# Substitutions in a minibinder against a TerB family protein

The target is a TerB family tellurite resistance protein from a Flavobacteriales bacterium, or possibly one domain of it: MVEAYEYTDGELRKCGDAIVWTTIYAAVHNDGVIDESEKAEAIKQTHVRSFSTEAYLMPIYKHLDANFESLFDAYSSTLTGTLEEKEELIQAKISEALEILTQIGPLFTERFSKDIADLYNRVFHADSSLFQIFMLPVLTAHLNKFGKKD

The starting design is a 69-residue minibinder: MSKEELEQLAALLRVWLMILEEDLYNAERKGGSPEIREEIRRLRRDIAKYRGYLAEVEEEIRKKEEAEN

Structure prediction before any mutation:
Amino acid sequence: MVEAYEYTDGELRKCGDAIVWTTIYAAVHNDGVIDESEKAEAIKQTHVRSFSTEAYLMPIYKHLDANFESLFDAYSSTLTGTLEEKEELIQAKISEALEILTQIGPLFTERFSKDIADLYNRVFHADSSLFQIFMLPVLTAHLNKFGKKD
Amino acid sequence: MSKEELEQLAALLRVWLMILEEDLYNAERKGGSPEIREEIRRLRRDIAKYRGYLAEVEEEIRKKEEAEN
Repeated sequence: MVEAYEYTDGELRKCGDAIVWTTIYAAVHNDGVIDESEKAEAIKQTHVRSFSTEAYLMPIYKHLDANFESLFDAYSSTLTGTLEEKEELIQAKISEALEILTQIGPLFTERFSKDIADLYNRVFHADSSLFQIFMLPVLTAHLNKFGKKD
Repeated sequence: MSKEELEQLAALLRVWLMILEEDLYNAERKGGSPEIREEIRRLRRDIAKYRGYLAEVEEEIRKKEEAEN
């Protein structure tokens, strides 16, 4: 049964945070200022996915559809400093939010990570290598435990 | 590593490989500049490396499943 998983409110928040900060990263990284057209596209995509994504992920997008713009605005308003300083903060927030992958488990890890990568690369026309930066630290930690160096 | 930890690592490797394979597909469509050709070579080397890691992790999972029987 594809939608058997019941997210806690905390899990929905952390999953939503990963998506919101990823969209902020896409919208700000060119010049440090929020690109309104990319923000509008992010709002549109979260709405569409709230009824069109796979059932396992749909609760996350329904949570976001109700809250996305307010979260986007609140989180982006905390960004100060140079573009580089903003990117460092955003990267830290995405990494923190992606810790949820381990807490939920490997099926979630695979499906959610694929969904975020798809959102980032295809919807925002971004180079997928930027998302590699966020994923590589998580992978490297697990590989080190397995006994491999990256 | 426990079976559960190995399964998590395998999931991460599968996602990473998907990303690299998409990057390779996109690079191959951009054409043959020296910079793009070098990117393609790096991507192919990385994909081969991580496929090898995934195969090792999957073998360890199979060993753990056999021990459970």

The site is mostly helical. The binder's first helix lies along a nonpolar strip of the target that includes Phe131, Met135, Leu139, Leu143 and Phe146, with the charged Glu110, Lys114 and Lys145 nearby. Its second helix meets target Leu143 and Phe146 and the loop carrying Lys148 and Asp150. Every structure and binding effect described here is computed, and none is measured.

## I19N

Binder Ile19, in the first helix, rests against target Phe131 and Gln132. With asparagine in its place, the variant is expected to be a much weaker binder than the starting design. No reliable complex emerges, so lost nonpolar contact is only a tentative explanation.

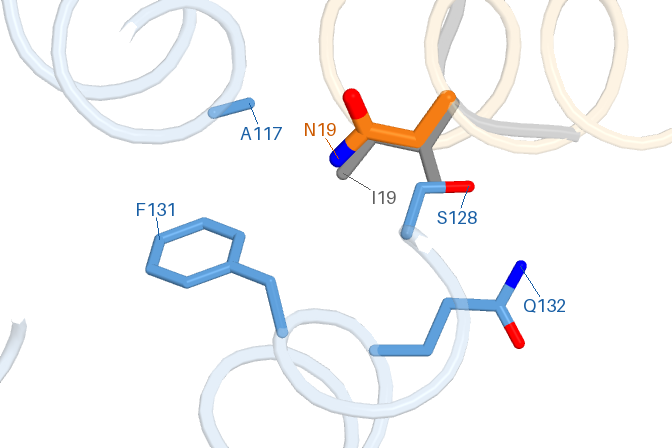
I19N laid onto the earlier design's pose, with the old side chain gray, the new one orange, and target Ala117, Ser128, Phe131 and Gln132 blue. Dashes in these pictures mark polar contacts in a single prediction; the text counts only contacts that most of the models share.

## M1Y

Tyrosine replaces the binder's N-terminal Met1, which touches target Lys145 and Phe146. The prediction is for a much weaker binder. Its placement is uncertain, but a rigid ring may fit this spot less well than flexible methionine.

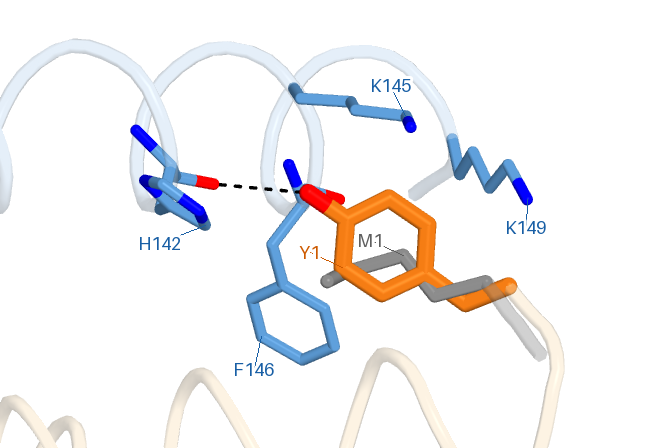
M1Y beside target His142, Lys145, Phe146 and Lys149.

## E5K

This substitution reverses the charge of Glu5, which forms a salt bridge from the binder's first helix to target Lys145. A much weaker binder is expected. The model settles on no clear arrangement, though repulsion between the two lysines is a plausible cause.

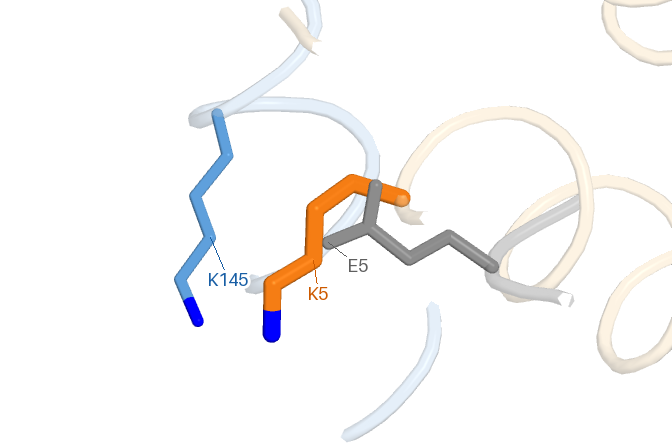
E5K near target Lys145.

## M18E

Met18 in the binder's first helix lies against target Lys114 and here becomes glutamate. The variant is expected to be a weaker binder. Glu18 forms a salt bridge with Lys114 but also sits near target Glu110, and binder Tyr53 loses its hydrogen bond to the backbone of target Lys149. The neighboring negative charge probably offsets what the new bridge offers.

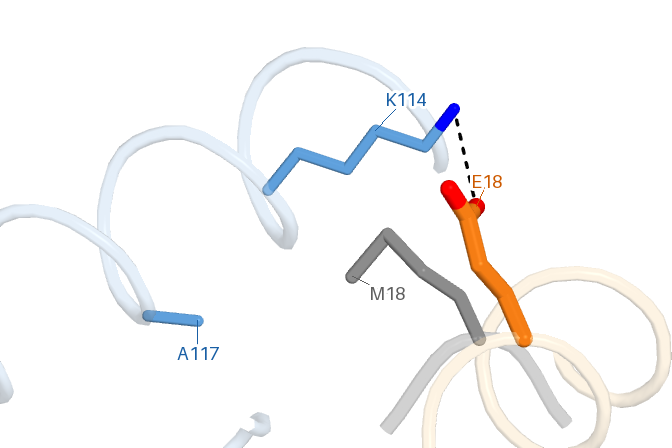
M18E with target Lys114 and Ala117.

## E5A and K49H

Binder Glu5 and second-helix Lys49 form salt bridges with target Lys145 and Asp150, respectively. Changing them to alanine and histidine leaves predicted binding about the same, and the starting design remains the current lead. Ala5 makes no lasting contact, and His49 only grazes Asp150. Neither bridge appears essential, which suggests that E5K suffers more from adding lysine than from removing glutamate.

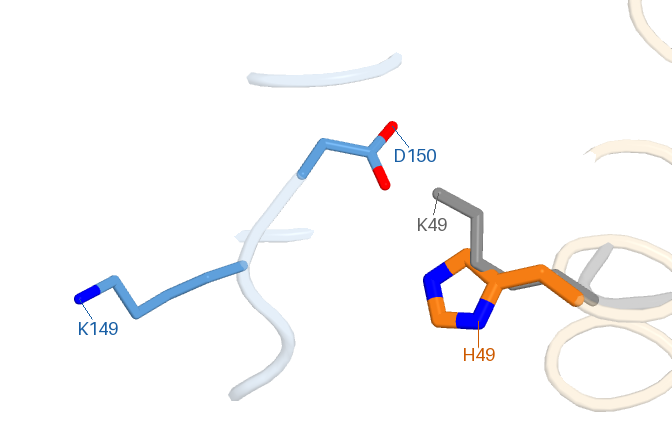
K49H with target Lys149 and Asp150.

## L20A

Alanine shortens Leu20, a residue of the binder's first helix that just brushes target Gln132. This is expected to give a much weaker binder, and no dependable complex is modelled. So faint a contact does not explain the loss; leucine may instead support the binder's own fold.

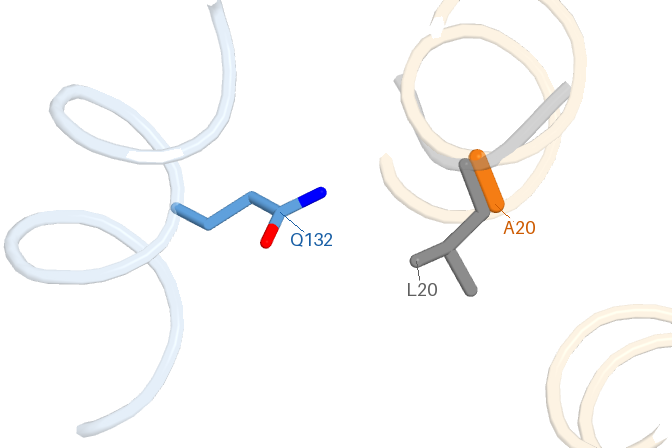
L20A laid onto the earlier design's pose, near target Gln132.

## L13F

Leu13, midway along the binder's first helix, contacts target Leu139. Phenylalanine here is predicted to make a weaker binder. The ring reaches both Leu139 and Leu143, but binder Leu9 loses Leu143, while binder Met1 and Lys49 lose their links to target Lys145 and Asp150. The extra bulk seems to displace its neighbors.

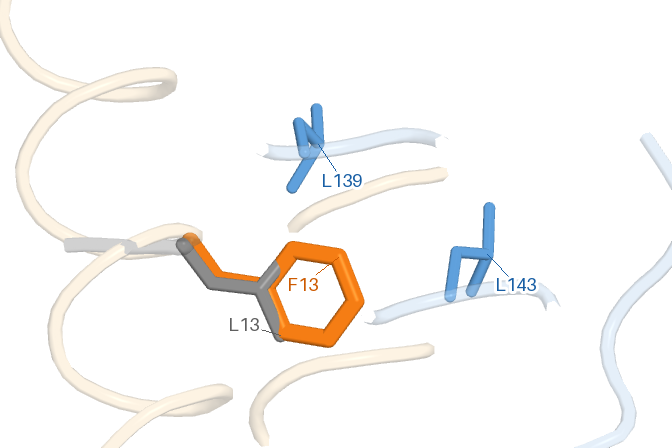
L13F against target Leu139 and Leu143.

## E39R

Glu39, in the binder's second helix, has no persistent contact with the target and is exchanged for arginine. The variant is expected to be a stronger binder and becomes the current lead. Arg39 also stays clear of the target, while binder Lys49 and Tyr50 lose their salt bridge and hydrogen bond to target Asp150. The contacts do not account for the gain, which might reflect overall charge or interactions within the binder.

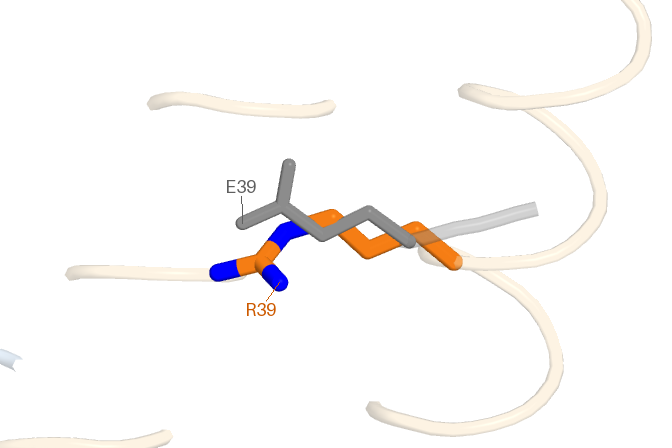
E39R, with no target residue close enough to draw.

## E7M and I19N

Two first-helix residues of the binder change together: Glu7, which touches target Pro106, and Ile19, which touches target Phe131 and Gln132. A stronger binder is predicted, so both substitutions join E39R in the current lead.

Met7 keeps the Pro106 contact, plausibly suiting that nonpolar ring better than glutamate does. Asn19 stays against Phe131 and hydrogen-bonds to target Ser128, and binder Trp16 regains contact with target Met135. Since I19N alone fares badly in the starting design, its effect may depend on Met7 or Arg39. Neither new substitution can be credited separately.

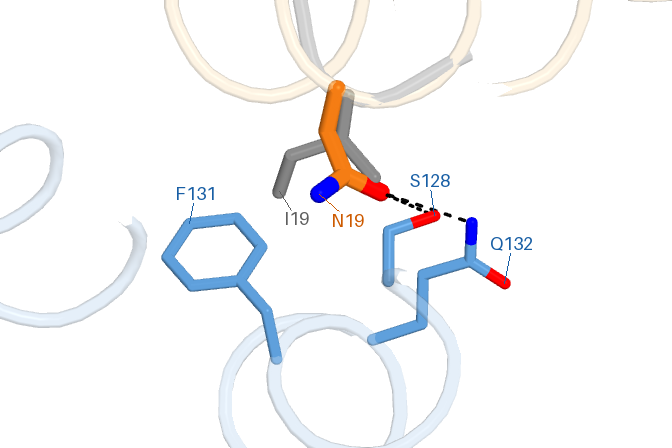
I19N among target Ser128, Phe131 and Gln132.

## M1H and A11N

Histidine replaces binder Met1, next to target Lys145 and Phe146, and asparagine replaces binder Ala11, next to target Pro106 and Thr109. The pair is expected to yield a much weaker binder than the current lead. With no trustworthy structure, the cause could be a ring at position 1, as with M1Y, crowding at position 11, or both.

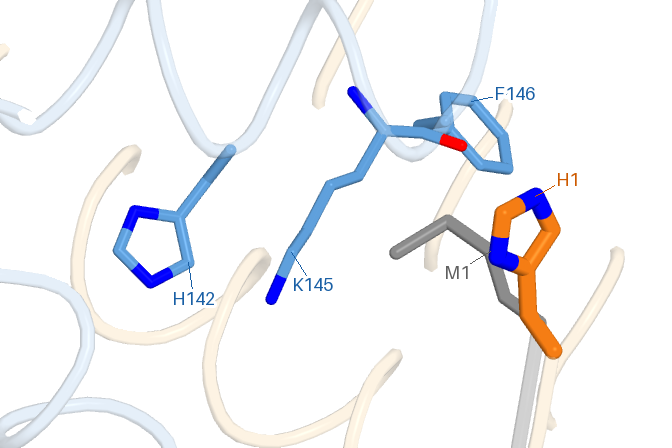
M1H beside target His142, Lys145 and Phe146.

## Y53D

Tyr53, in the binder's second helix, leans on target Leu143 and Lys148 and hydrogen-bonds to the backbone of target Lys149. The aspartate variant is predicted to be a much weaker binder. Its position on the target is unresolved, but a short, charged side chain probably cannot replace the ring's reach and nonpolar surface.

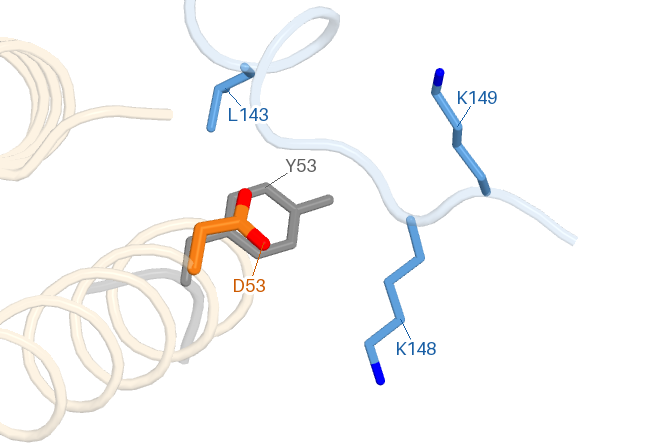
Y53D with target Leu143, Lys148 and Lys149.

## V57L

Leucine adds one carbon to binder Val57, which meets target Phe146 from the second helix. A much weaker binder is expected, with no well-defined complex. Binder Met1, Leu6, Leu9, Glu56 and Glu60 also gather around Phe146, so there may be no room for a longer side chain.

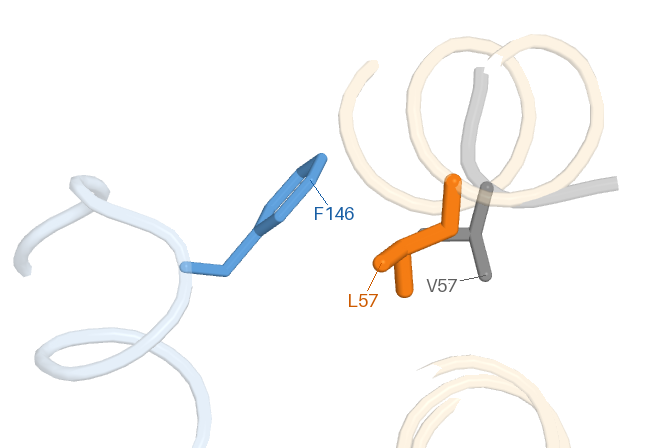
V57L next to target Phe146.

## A55I

Ala55, in the binder's second helix, makes no regular contact with the target. With isoleucine there, expected binding is essentially unchanged, and the substitution is not carried forward. Ile55 likewise stays off the target, which may explain the tolerance, although binder Tyr50 picks up a contact with target Leu143.

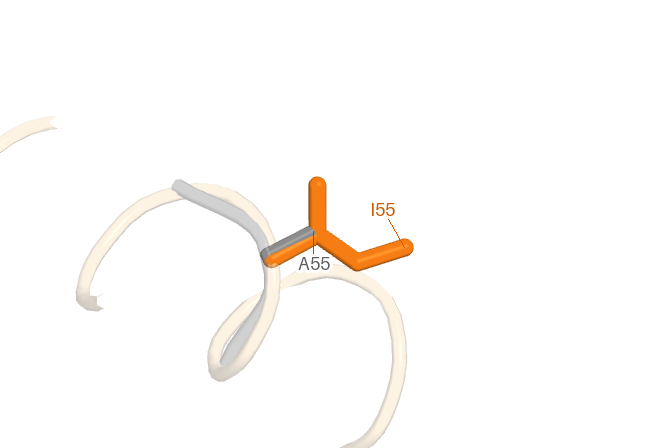
A55I, with no target residue near enough to show.

## Q8T

Gln8, in the binder's first helix, hydrogen-bonds to target Thr109 and lies against both Thr109 and His142. Threonine is expected to make a stronger binder, and this variant becomes the current lead.

Thr8 keeps only the packing with Thr109. Binder Leu12 gains target Met135, while binder Ala11 and Arg14 lose packing with target Pro106 and Glu110, respectively. A shorter side chain may let the helix settle better onto the nonpolar strip.

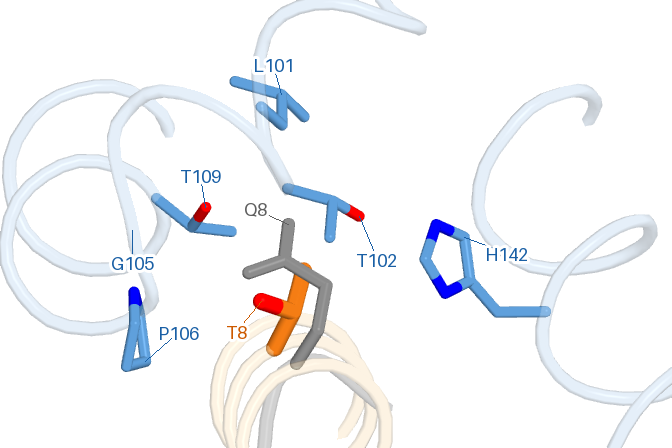
Q8T with nearby target residues, including Pro106, Thr109 and His142.

## Y50R

In the current lead, Tyr50 of the second helix covers target Leu143. Swapping it for arginine gives what is predicted to be a much weaker binder. Arg50 forms a salt bridge with target Asp150 instead. Binder Ala11 regains target Pro106, but binder Arg14 loses its bridge to target Glu110. The new charge pair seems a poor trade for that bridge and the cover over Leu143.

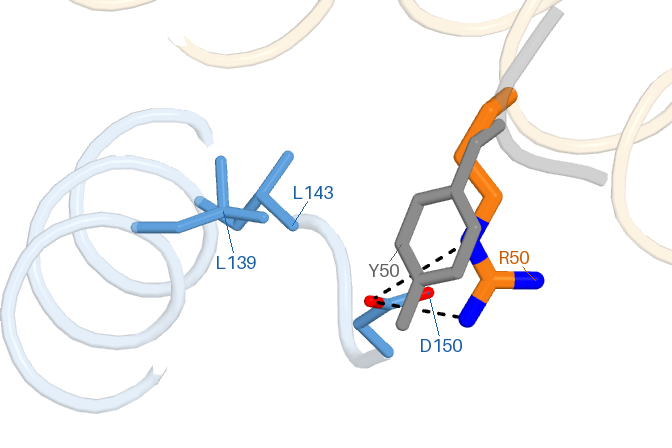
Y50R with target Leu139, Leu143 and Asp150.

## W16M

Methionine replaces Trp16, which reaches from the binder's first helix across target Gln132, Met135, Leu136 and Leu139. The variant is expected to be a much weaker binder. Met16 touches target Phe131, Gln132 and Leu139 but misses Met135 and Leu136. New contacts elsewhere, including a hydrogen bond from binder Asn19 to target Ser129 and a salt bridge from binder Lys30 to target Asp127, apparently cannot make up for the broad indole ring.

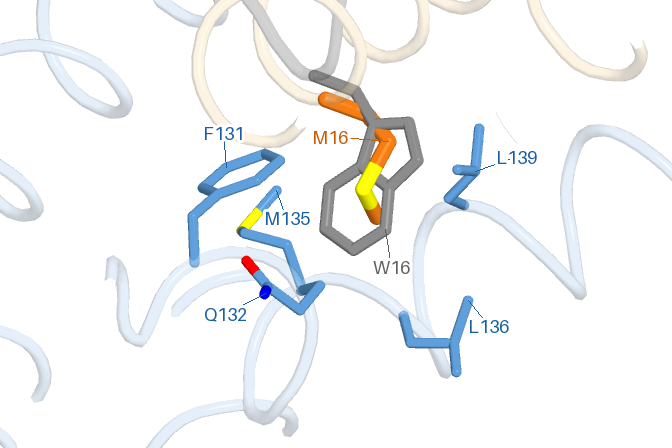
W16M among target Phe131, Gln132, Met135, Leu136 and Leu139.

## N19W

Binder Asn19 now hydrogen-bonds to target Asn121 and sits against target Phe131. With tryptophan here, the prediction is a weaker binder, so the current lead stays. Trp19 contacts target Ala117, Asn121, Ser128 and Phe131 and hydrogen-bonds to the Ser128 backbone. The wider contact does not explain the decline; the ring may be too bulky, or the Asn121 hydrogen bond may be missed.

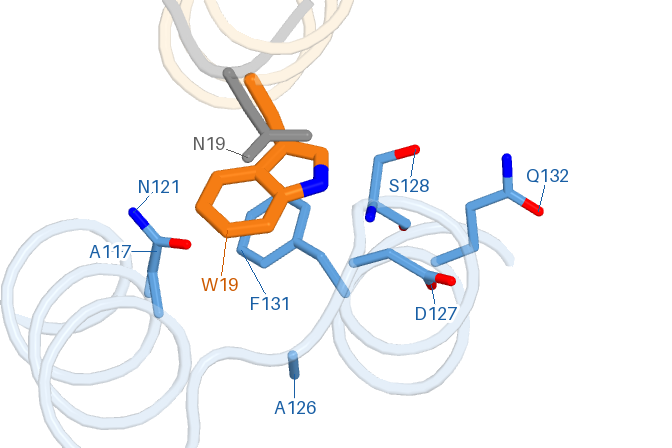
N19W with surrounding target residues, including Ala117, Asn121, Ser128 and Phe131.

## The final design: E7M, Q8T, I19N and E39R

The best design overall carries these four substitutions: MSKEELMTLAALLRVWLMNLEEDLYNAERKGGSPEIRERIRRLRRDIAKYRGYLAEVEEEIRKKEEAEN

It is expected to be a much stronger binder than the starting design, and its interface is modelled with confidence.

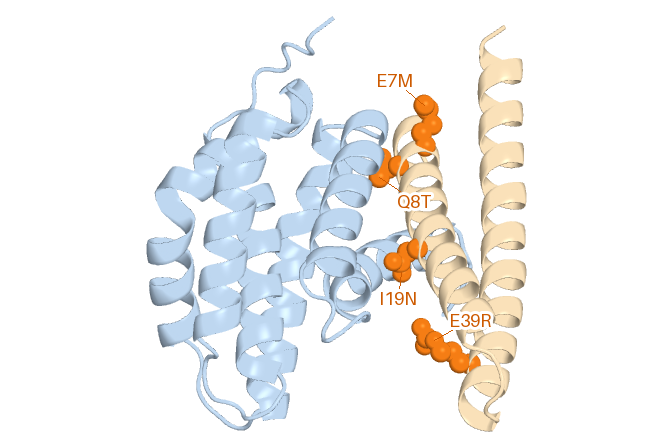
The whole final complex, with the target pale blue, the binder pale orange and the side chains that differ from the start as orange spheres.

## What the predictions favor

The predictions favor a closely fitted nonpolar face. Binder Leu9, Leu12 and Leu13 line the target's strip, and large aromatic side chains are preferred at Trp16, over target Met135 and Leu136, and at Tyr50 and Tyr53, over target Leu143. Around target Phe146, the preference is for flexible methionine at binder position 1 and compact valine at 57.

At the margins, the favored binder has a small threonine at 8, and methionine at 7 together with asparagine at 19, although that asparagine is unfavorable alone in the starting design. Binder Leu20 and Arg39 are also preferred despite little or no target contact.

The predictions argue against extra bulk at binder positions 13, 19 and 57, a positive charge facing target Lys145, and a negative one near target Glu110. They also disfavor giving up nonpolar contact to gain a salt bridge.